The starting design was a nanobody modelled against a phosphopantetheine-binding protein from an unclassified Streptomyces, with its CDR2 loop resting on a largely hydrophobic patch and CDR3 reaching an acidic site beside it. Everything said here about structures and binding was computed rather than measured.

The target sequence: MSEPATNTAAHASAPLTRETLLTDIAEVLDEDPGNIGWDDDLLDVGLDSIRLMHLTVRWRAAGVDIALLDLATETTPGAWWDLIQAADGHRQEATTPPTP

The starting nanobody: EVQLVESGGGLVQAGDSLRLSCTASGRTSDIFAAAWFRQAPGKEREFVSVIILVFGVTDYADSVRGRFSISADSAKNTVYLQMNSLKPEDTAVYYCAVSTSKYMGDTDLPSTYDHWGQGTQVTVSS

Folding the sequences together gives this model.
Amino acid sequence: MSEPATNTAAHASAPLTRETLLTDIAEVLDEDPGNIGWDDDLLDVGLDSIRLMHLTVRWRAAGVDIALLDLATETTPGAWWDLIQAADGHRQEATTPPTP
Amino acid sequence: EVQLVESGGGLVQAGDSLRLSCTASGRTSDIFAAAWFRQAPGKEREFVSVIILVFGVTDYADSVRGRFSISADSAKNTVYLQMNSLKPEDTAVYYCAVSTSKYMGDTDLPSTYDHWGQGTQVTVSS
């Protein structure tokens, strides 16, 4: 028997890029993605527990192995990107083009 | 500038419940997160539970998950640890800790927390 869907979902689509991360955050905050800086404290942009929960649920449904606590401890897009990459470890490298 | 006082420890029998309190004073508006750690004799201080106050988000060490519950009462500047189904291996000095930084890092590490209480003893006899 193969591993559960979380392994397959985390691998299948490199489901978050830096751009789609910001788009998802902006959508939940009812903001323009262009107005959200990589190092902005999302608490200052209107992040609260409900919006944080919505993002966690969305990303876990897409196969990103993160927990609500992980997102709650440092609330910048950059910190979240690092946490998401660490949780998925091996998958982000598939999009790096090393070609000569 | 932040002082923490734990209370509620004591001697109980296995299977009993106990509730710890941690009351903060001083510049309490700066507190971002509160945690409980414990230390048995001869062992390293270990993480028990954390609450991120602004979100009400909690987490627990695997050894206590399902038995312990952390909560906060902001009006009283107090954090609680409800400990149910206590086991002899829960015997330790329990410490309350807080972080005044939104950029905490790893919540399991004692170095993440910048203010600590003096501890309260919990002893669980078999």

Residues are numbered sequentially along each chain, not by an antibody scheme. In CDR2, Phe55 lay among the target's Leu43, Leu47, Asp48, Ser49, Leu52, Ala72 and Thr75, and Val54 also met Leu43. The binder's Val50, Ile52, Val57 and Asp59 gathered around the target's Leu69, with Ile52 extending to Ala72 and Val57 to Leu68 and Ala72. In CDR3, Lys102 formed a salt bridge with the target's Asp41. Each step mutated the template, meaning the best binder so far, and was judged against it.

The first step changed phenylalanine 55 to valine, aspartate 59 to asparagine and lysine 102 to asparagine, and predicted binding went down. The variant could not be placed reliably on the target. It had given up the ring lying between the target's Leu43 and Ala72, a charge next to Leu69, and the partner for Asp41. Losing the ring or the salt bridge could plausibly have done the harm, but the effects could not be separated.

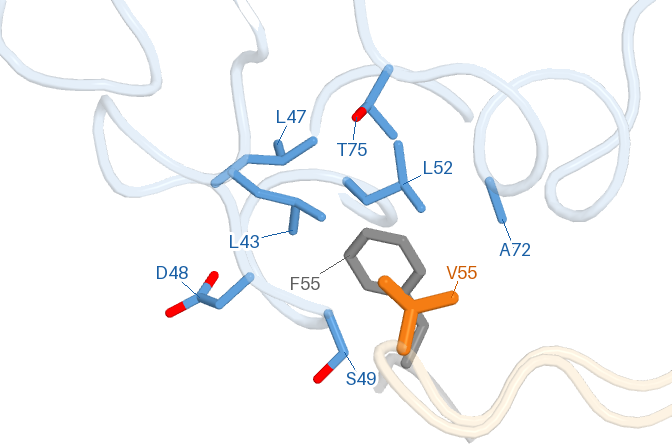
Phenylalanine 55 to valine, overlaid on the earlier pose near the target's Leu43, Leu52 and Ala72, with the old side chain gray, the new one orange and target residues blue. Only one of the repeated predictions is pictured each time, with dashes for its possible hydrogen bonds; the description keeps to bonds found in a majority of the models.

As for valine 50 to lysine, isoleucine 52 to tyrosine and tyrosine 103 to tryptophan, made together, the binder was predicted to bind worse. Val50 and Ile52 had rested on the target's Leu69, while Tyr103 had only grazed Thr73, Glu74 and Thr76. No dependable pose emerged. A charge and a bulky ring may have suited the leucine poorly, though no single mutation could be blamed.

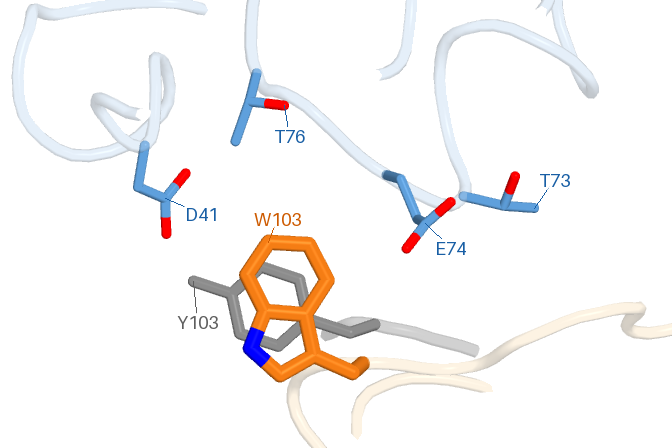
Tyrosine 103 to tryptophan, overlaid on the earlier pose near the target's Thr73, Glu74 and Thr76.

Changing isoleucine 52 to leucine alone gave a weaker predicted binder than the template. Isoleucine had fitted against the target's Leu69 and Ala72, whereas leucine left the docking uncertain. The two are equal in size but branch at different carbons, which suggested that shape mattered here as well as hydrophobicity.

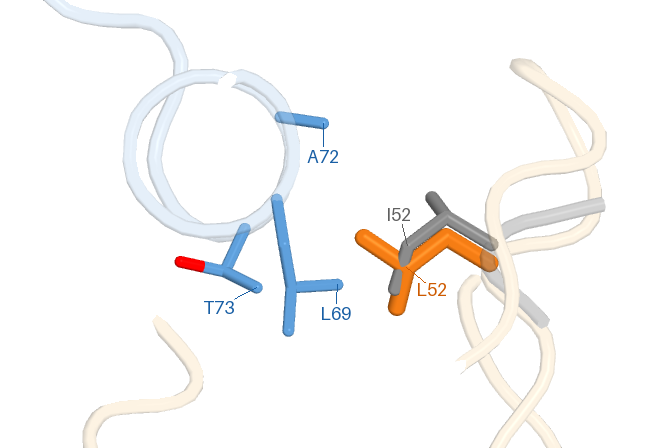
Isoleucine 52 to leucine, beside the target's Leu69, Ala72 and Thr73.

With threonine 107 changed to valine, predicted binding was about the same as the template's. This CDR3 threonine had brushed the target's Leu69 and Thr73, and valine kept its shape while replacing the hydroxyl with a methyl group. The variant's pose was too uncertain to read new contacts from, and the mutation was set aside.

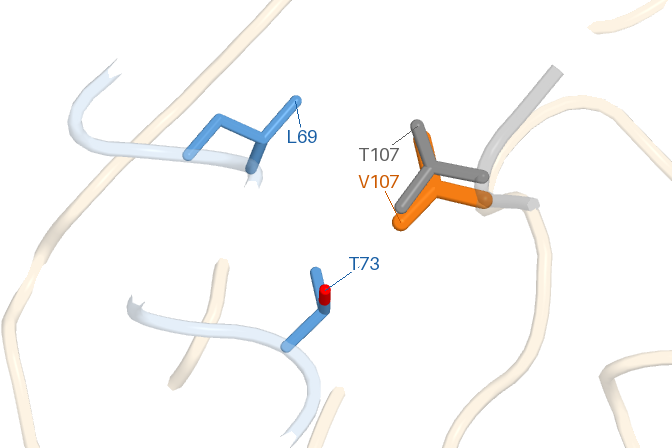
Threonine 107 to valine, near the target's Leu69 and Thr73.

For the tyrosine 103 to valine variant, the computed strength of binding persisted. The ring's glancing contacts with the target's Thr73, Glu74 and Thr76 gave way to packing against Glu74 alone. The aromatic group seemed dispensable, but with no clear gain the starting design remained the template.

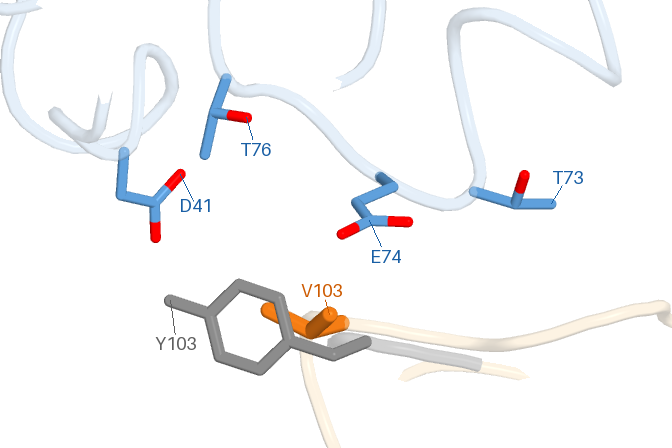
Tyrosine 103 to valine, near the target's Thr73, Glu74 and Thr76.

On mutation of isoleucine 52 to alanine, predicted binding fell, and no trustworthy pose was found. A lone methyl group probably could not cover the target's Leu69 and Ala72 as isoleucine had. Taken with the leucine result, this pointed to a site sensitive to both volume and branching.

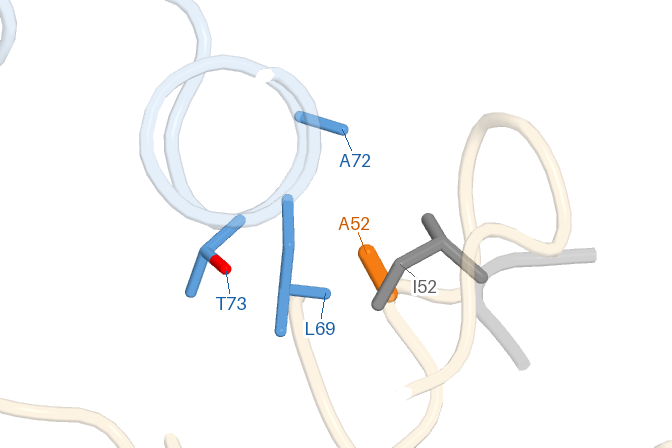
Isoleucine 52 to alanine, beside the target's Leu69, Ala72 and Thr73.

As for lysine 102 to arginine, the binder ended up binding better in the prediction. Lysine had paired only with the target's Asp41; arginine formed salt bridges with both Asp41 and Asp44 and lay against Leu43. Its broad, flat guanidinium group can span neighboring carboxylates, which likely explained the gain. Nearby, the binder's Met104 acquired a backbone-to-backbone hydrogen bond with the target's Thr73. This variant became the template.

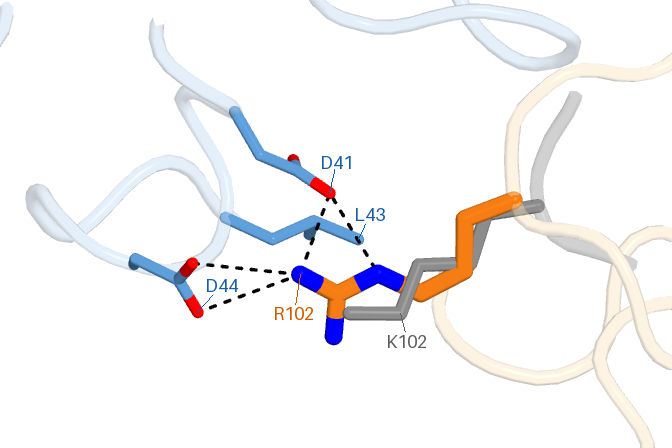
Lysine 102 to arginine, with the target's Asp41, Leu43 and Asp44.

The binder carrying phenylalanine 32 to glutamine was expected to be weaker than the new template. This CDR1 ring had leaned on the target's Thr73, and glutamine made no lasting contact. A flexible polar side chain was apparently a poor substitute for a broad nonpolar face, so phenylalanine stayed.

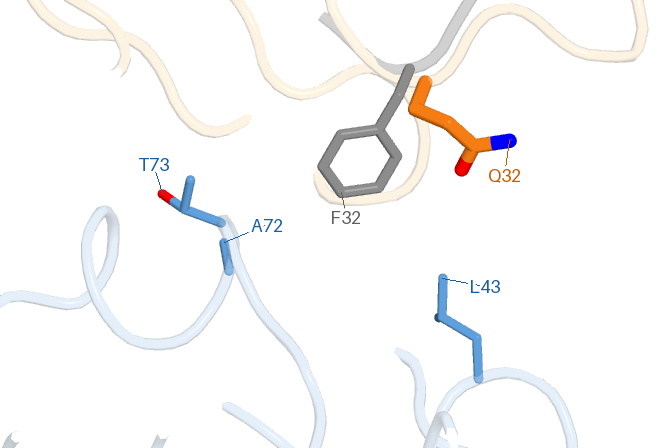
Phenylalanine 32 to glutamine, near the target's Leu43, Ala72 and Thr73.

With glycine 105 mutated to arginine, modelled binding stayed close to that of the template. Glycine had made no steady contact from this part of CDR3, and arginine only just reached the target's Glu74. The charges were complementary, but so light a touch seemed to add little, and the template was unchanged.

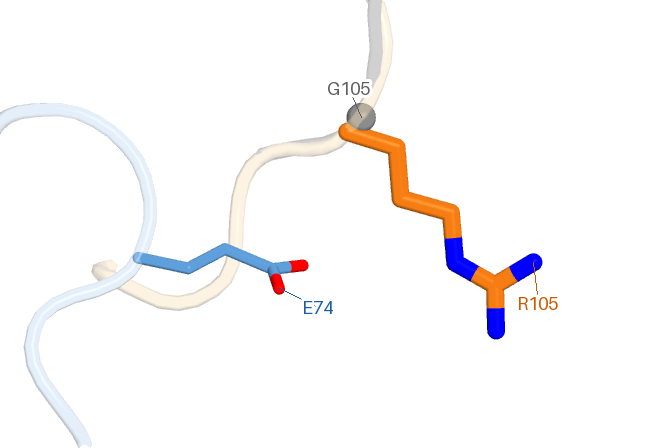
Glycine 105 to arginine, near the target's Glu74.

When tyrosine 103 to valine was tried again, now alongside Arg102, the predicted strength of binding grew. Both side chains packed against the target's Glu74, and the binder's Ile52 lost a contact with Thr73, so the contacts did not explain the gain. Since the same mutation had been neutral beside lysine, its value may have depended on its neighbor. Val103 joined Arg102 in the template.

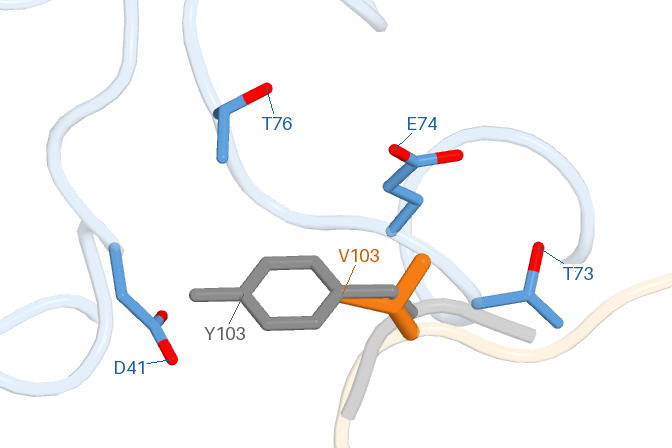
Tyrosine 103 to valine, with the target's Asp41, Thr73, Glu74 and Thr76.

The prediction for arginine 102 to serine was a steep drop in binding. Arginine had bridged the target's Asp41 and Asp44 while resting on Leu43, and with serine no convincing pose remained. Short and uncharged, serine presumably could replace neither the ion pairs nor the packing.

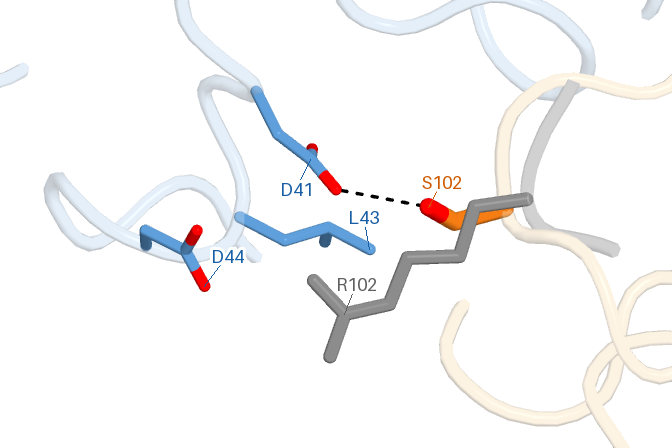
Arginine 102 to serine, with the target's Asp41, Leu43 and Asp44.

As for leucine 109 to lysine, the binder was computed to bind about as well as before. Neither side chain at this CDR3 position held any contact with the target, which probably explained why a switch from nonpolar to charged mattered so little. It was not adopted.

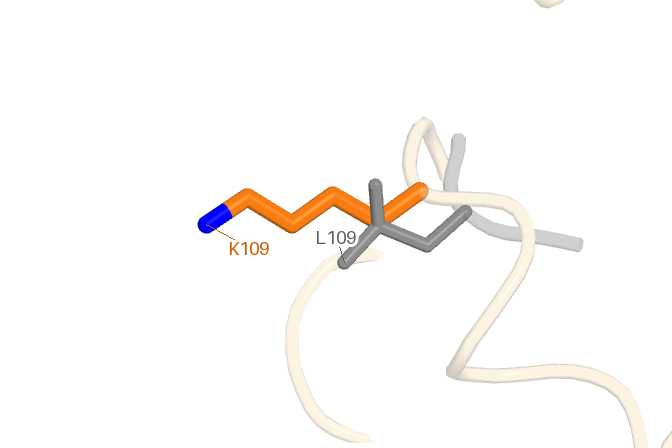
Leucine 109 to lysine, with no target residue close enough to be drawn.

Mutating arginine 102 to glutamine produced a far weaker predicted binder, again without a reliable pose. Glutamine is longer than serine and can donate hydrogen bonds, yet it could not stand in for arginine at the target's Asp41, Asp44 and Leu43. The series suggested a need for positive charge on a long side chain, met by lysine and better by arginine.

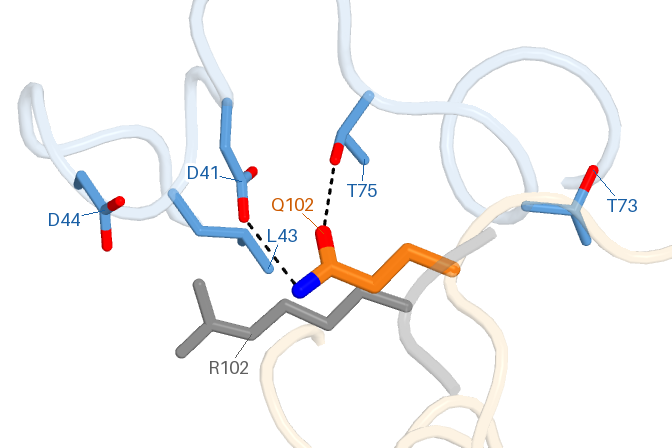
Arginine 102 to glutamine, near the target's Asp41, Leu43 and Asp44.

With serine in place of threonine 107, predicted binding was weaker than the template's. Serine still skimmed the target's Leu69 but no longer reached Thr73, and packing of the binder's Val50 on Leu69, regained in this variant, did not make up the difference. As valine had been tolerated earlier, the branched shape seemed to matter more than the hydroxyl.

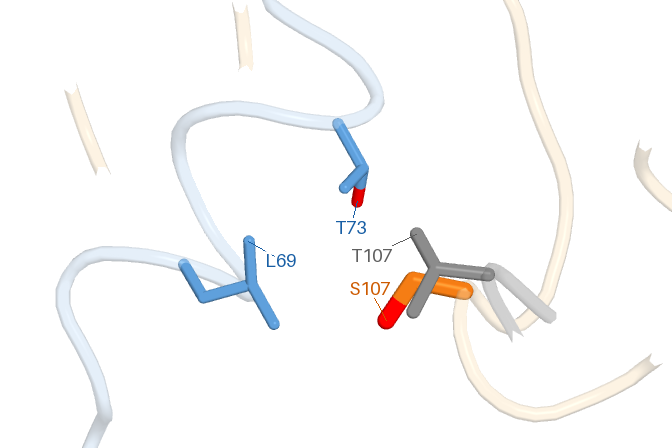
Threonine 107 to serine, near the target's Leu69 and Thr73.

For the variant combining alanine 33 to glycine, glycine 105 to arginine and threonine 107 to valine, predicted binding strengthened. Arg105 now formed a salt bridge with the target's Glu74, and Val107 touched Leu69 and Thr73 as lightly as threonine had. Position 33 in CDR1 stayed out of contact, but its neighbor Phe32 gained packing on the target's Leu43. Glycine may have let that loop settle differently, yet it was never tested alone, and the other mutations had been neutral singly on earlier templates. The credit therefore belonged to the combination, and all three were carried forward.

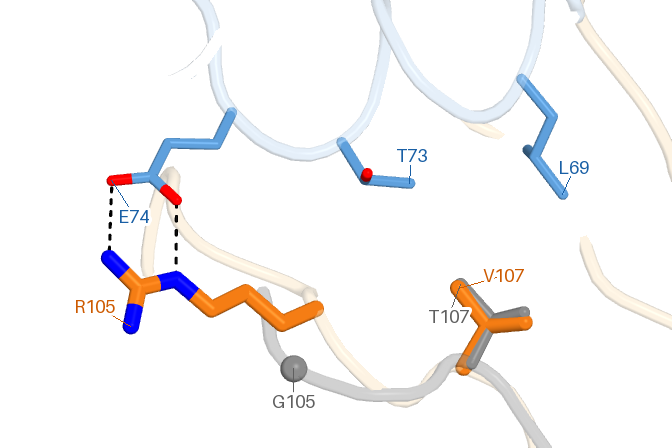
Threonine 107 to valine and glycine 105 to arginine, with the target's Leu69, Thr73 and Glu74.

Changing aspartate 106 to asparagine left predicted binding flat. Removing a negative charge might be expected to help near an acidic surface, but neither residue engaged the target from this CDR3 position. The template kept its aspartate.

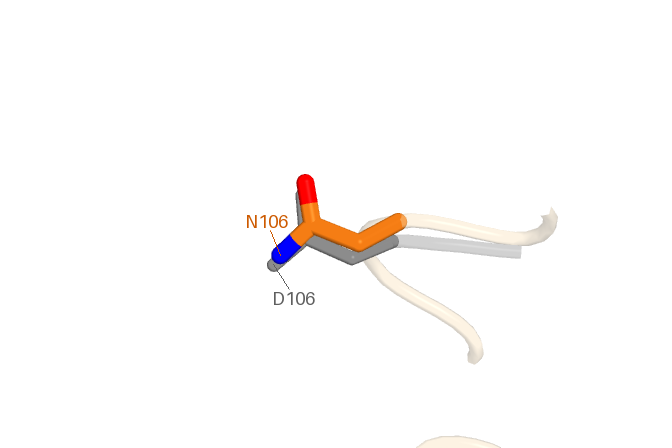
Aspartate 106 to asparagine, with no target residue near enough to be shown.

As for aspartate 106 to asparagine together with leucine 109 to lysine and proline 110 to leucine, the binder was predicted to bind much as before. None of these CDR3 positions made steady contact with the target before or after. Extra net positive charge away from the interface apparently brought nothing, and the template stood.

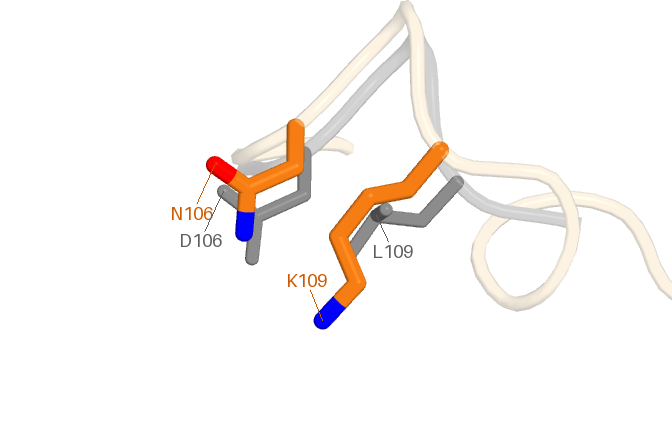
Aspartate 106 to asparagine and leucine 109 to lysine, with no target residue close enough to appear.

The best design overall thus carried alanine 33 to glycine, lysine 102 to arginine, tyrosine 103 to valine, glycine 105 to arginine and threonine 107 to valine. It was predicted to bind far better than the starting nanobody, with moderate confidence in the modelled interface.

Its sequence: EVQLVESGGGLVQAGDSLRLSCTASGRTSDIFGAAWFRQAPGKEREFVSVIILVFGVTDYADSVRGRFSISADSAKNTVYLQMNSLKPEDTAVYYCAVSTSRVMRDVDLPSTYDHWGQGTQVTVSS

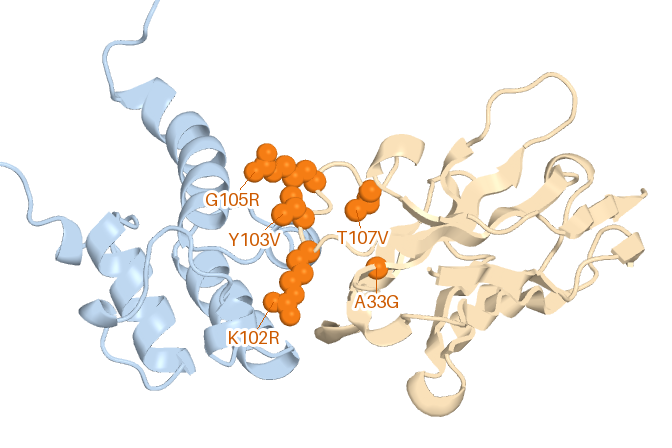
The whole final complex, with the target pale blue, the binder pale orange and side chains that differ from the start as orange spheres.

For this target, the predictions favored a hydrophobic center flanked by well-placed positive charges. The binder's Phe55 occupied the site around the target's Leu43, Leu52 and Ala72, supported by Val54 and Val57, although none of these was tested singly. Position 52 preferred isoleucine against the target's Leu69 and Ala72, and position 32 preferred an aromatic ring to a polar amide. The clearest preference was for arginine at 102, spanning the target's Asp41 and Asp44. Further along CDR3, the best model had valine at 103 and arginine at 105 against the target's Glu74, the backbone of Met104 bonded to Thr73, and a small branched side chain at 107.

The predictions argued against neutral residues at binder position 102, against reshaping or shortening Ile52, and against trimming 107 to serine. Changes at 106, 109 and 110 made little difference: positive charge was favored where it could pair directly with one of the target's carboxylates.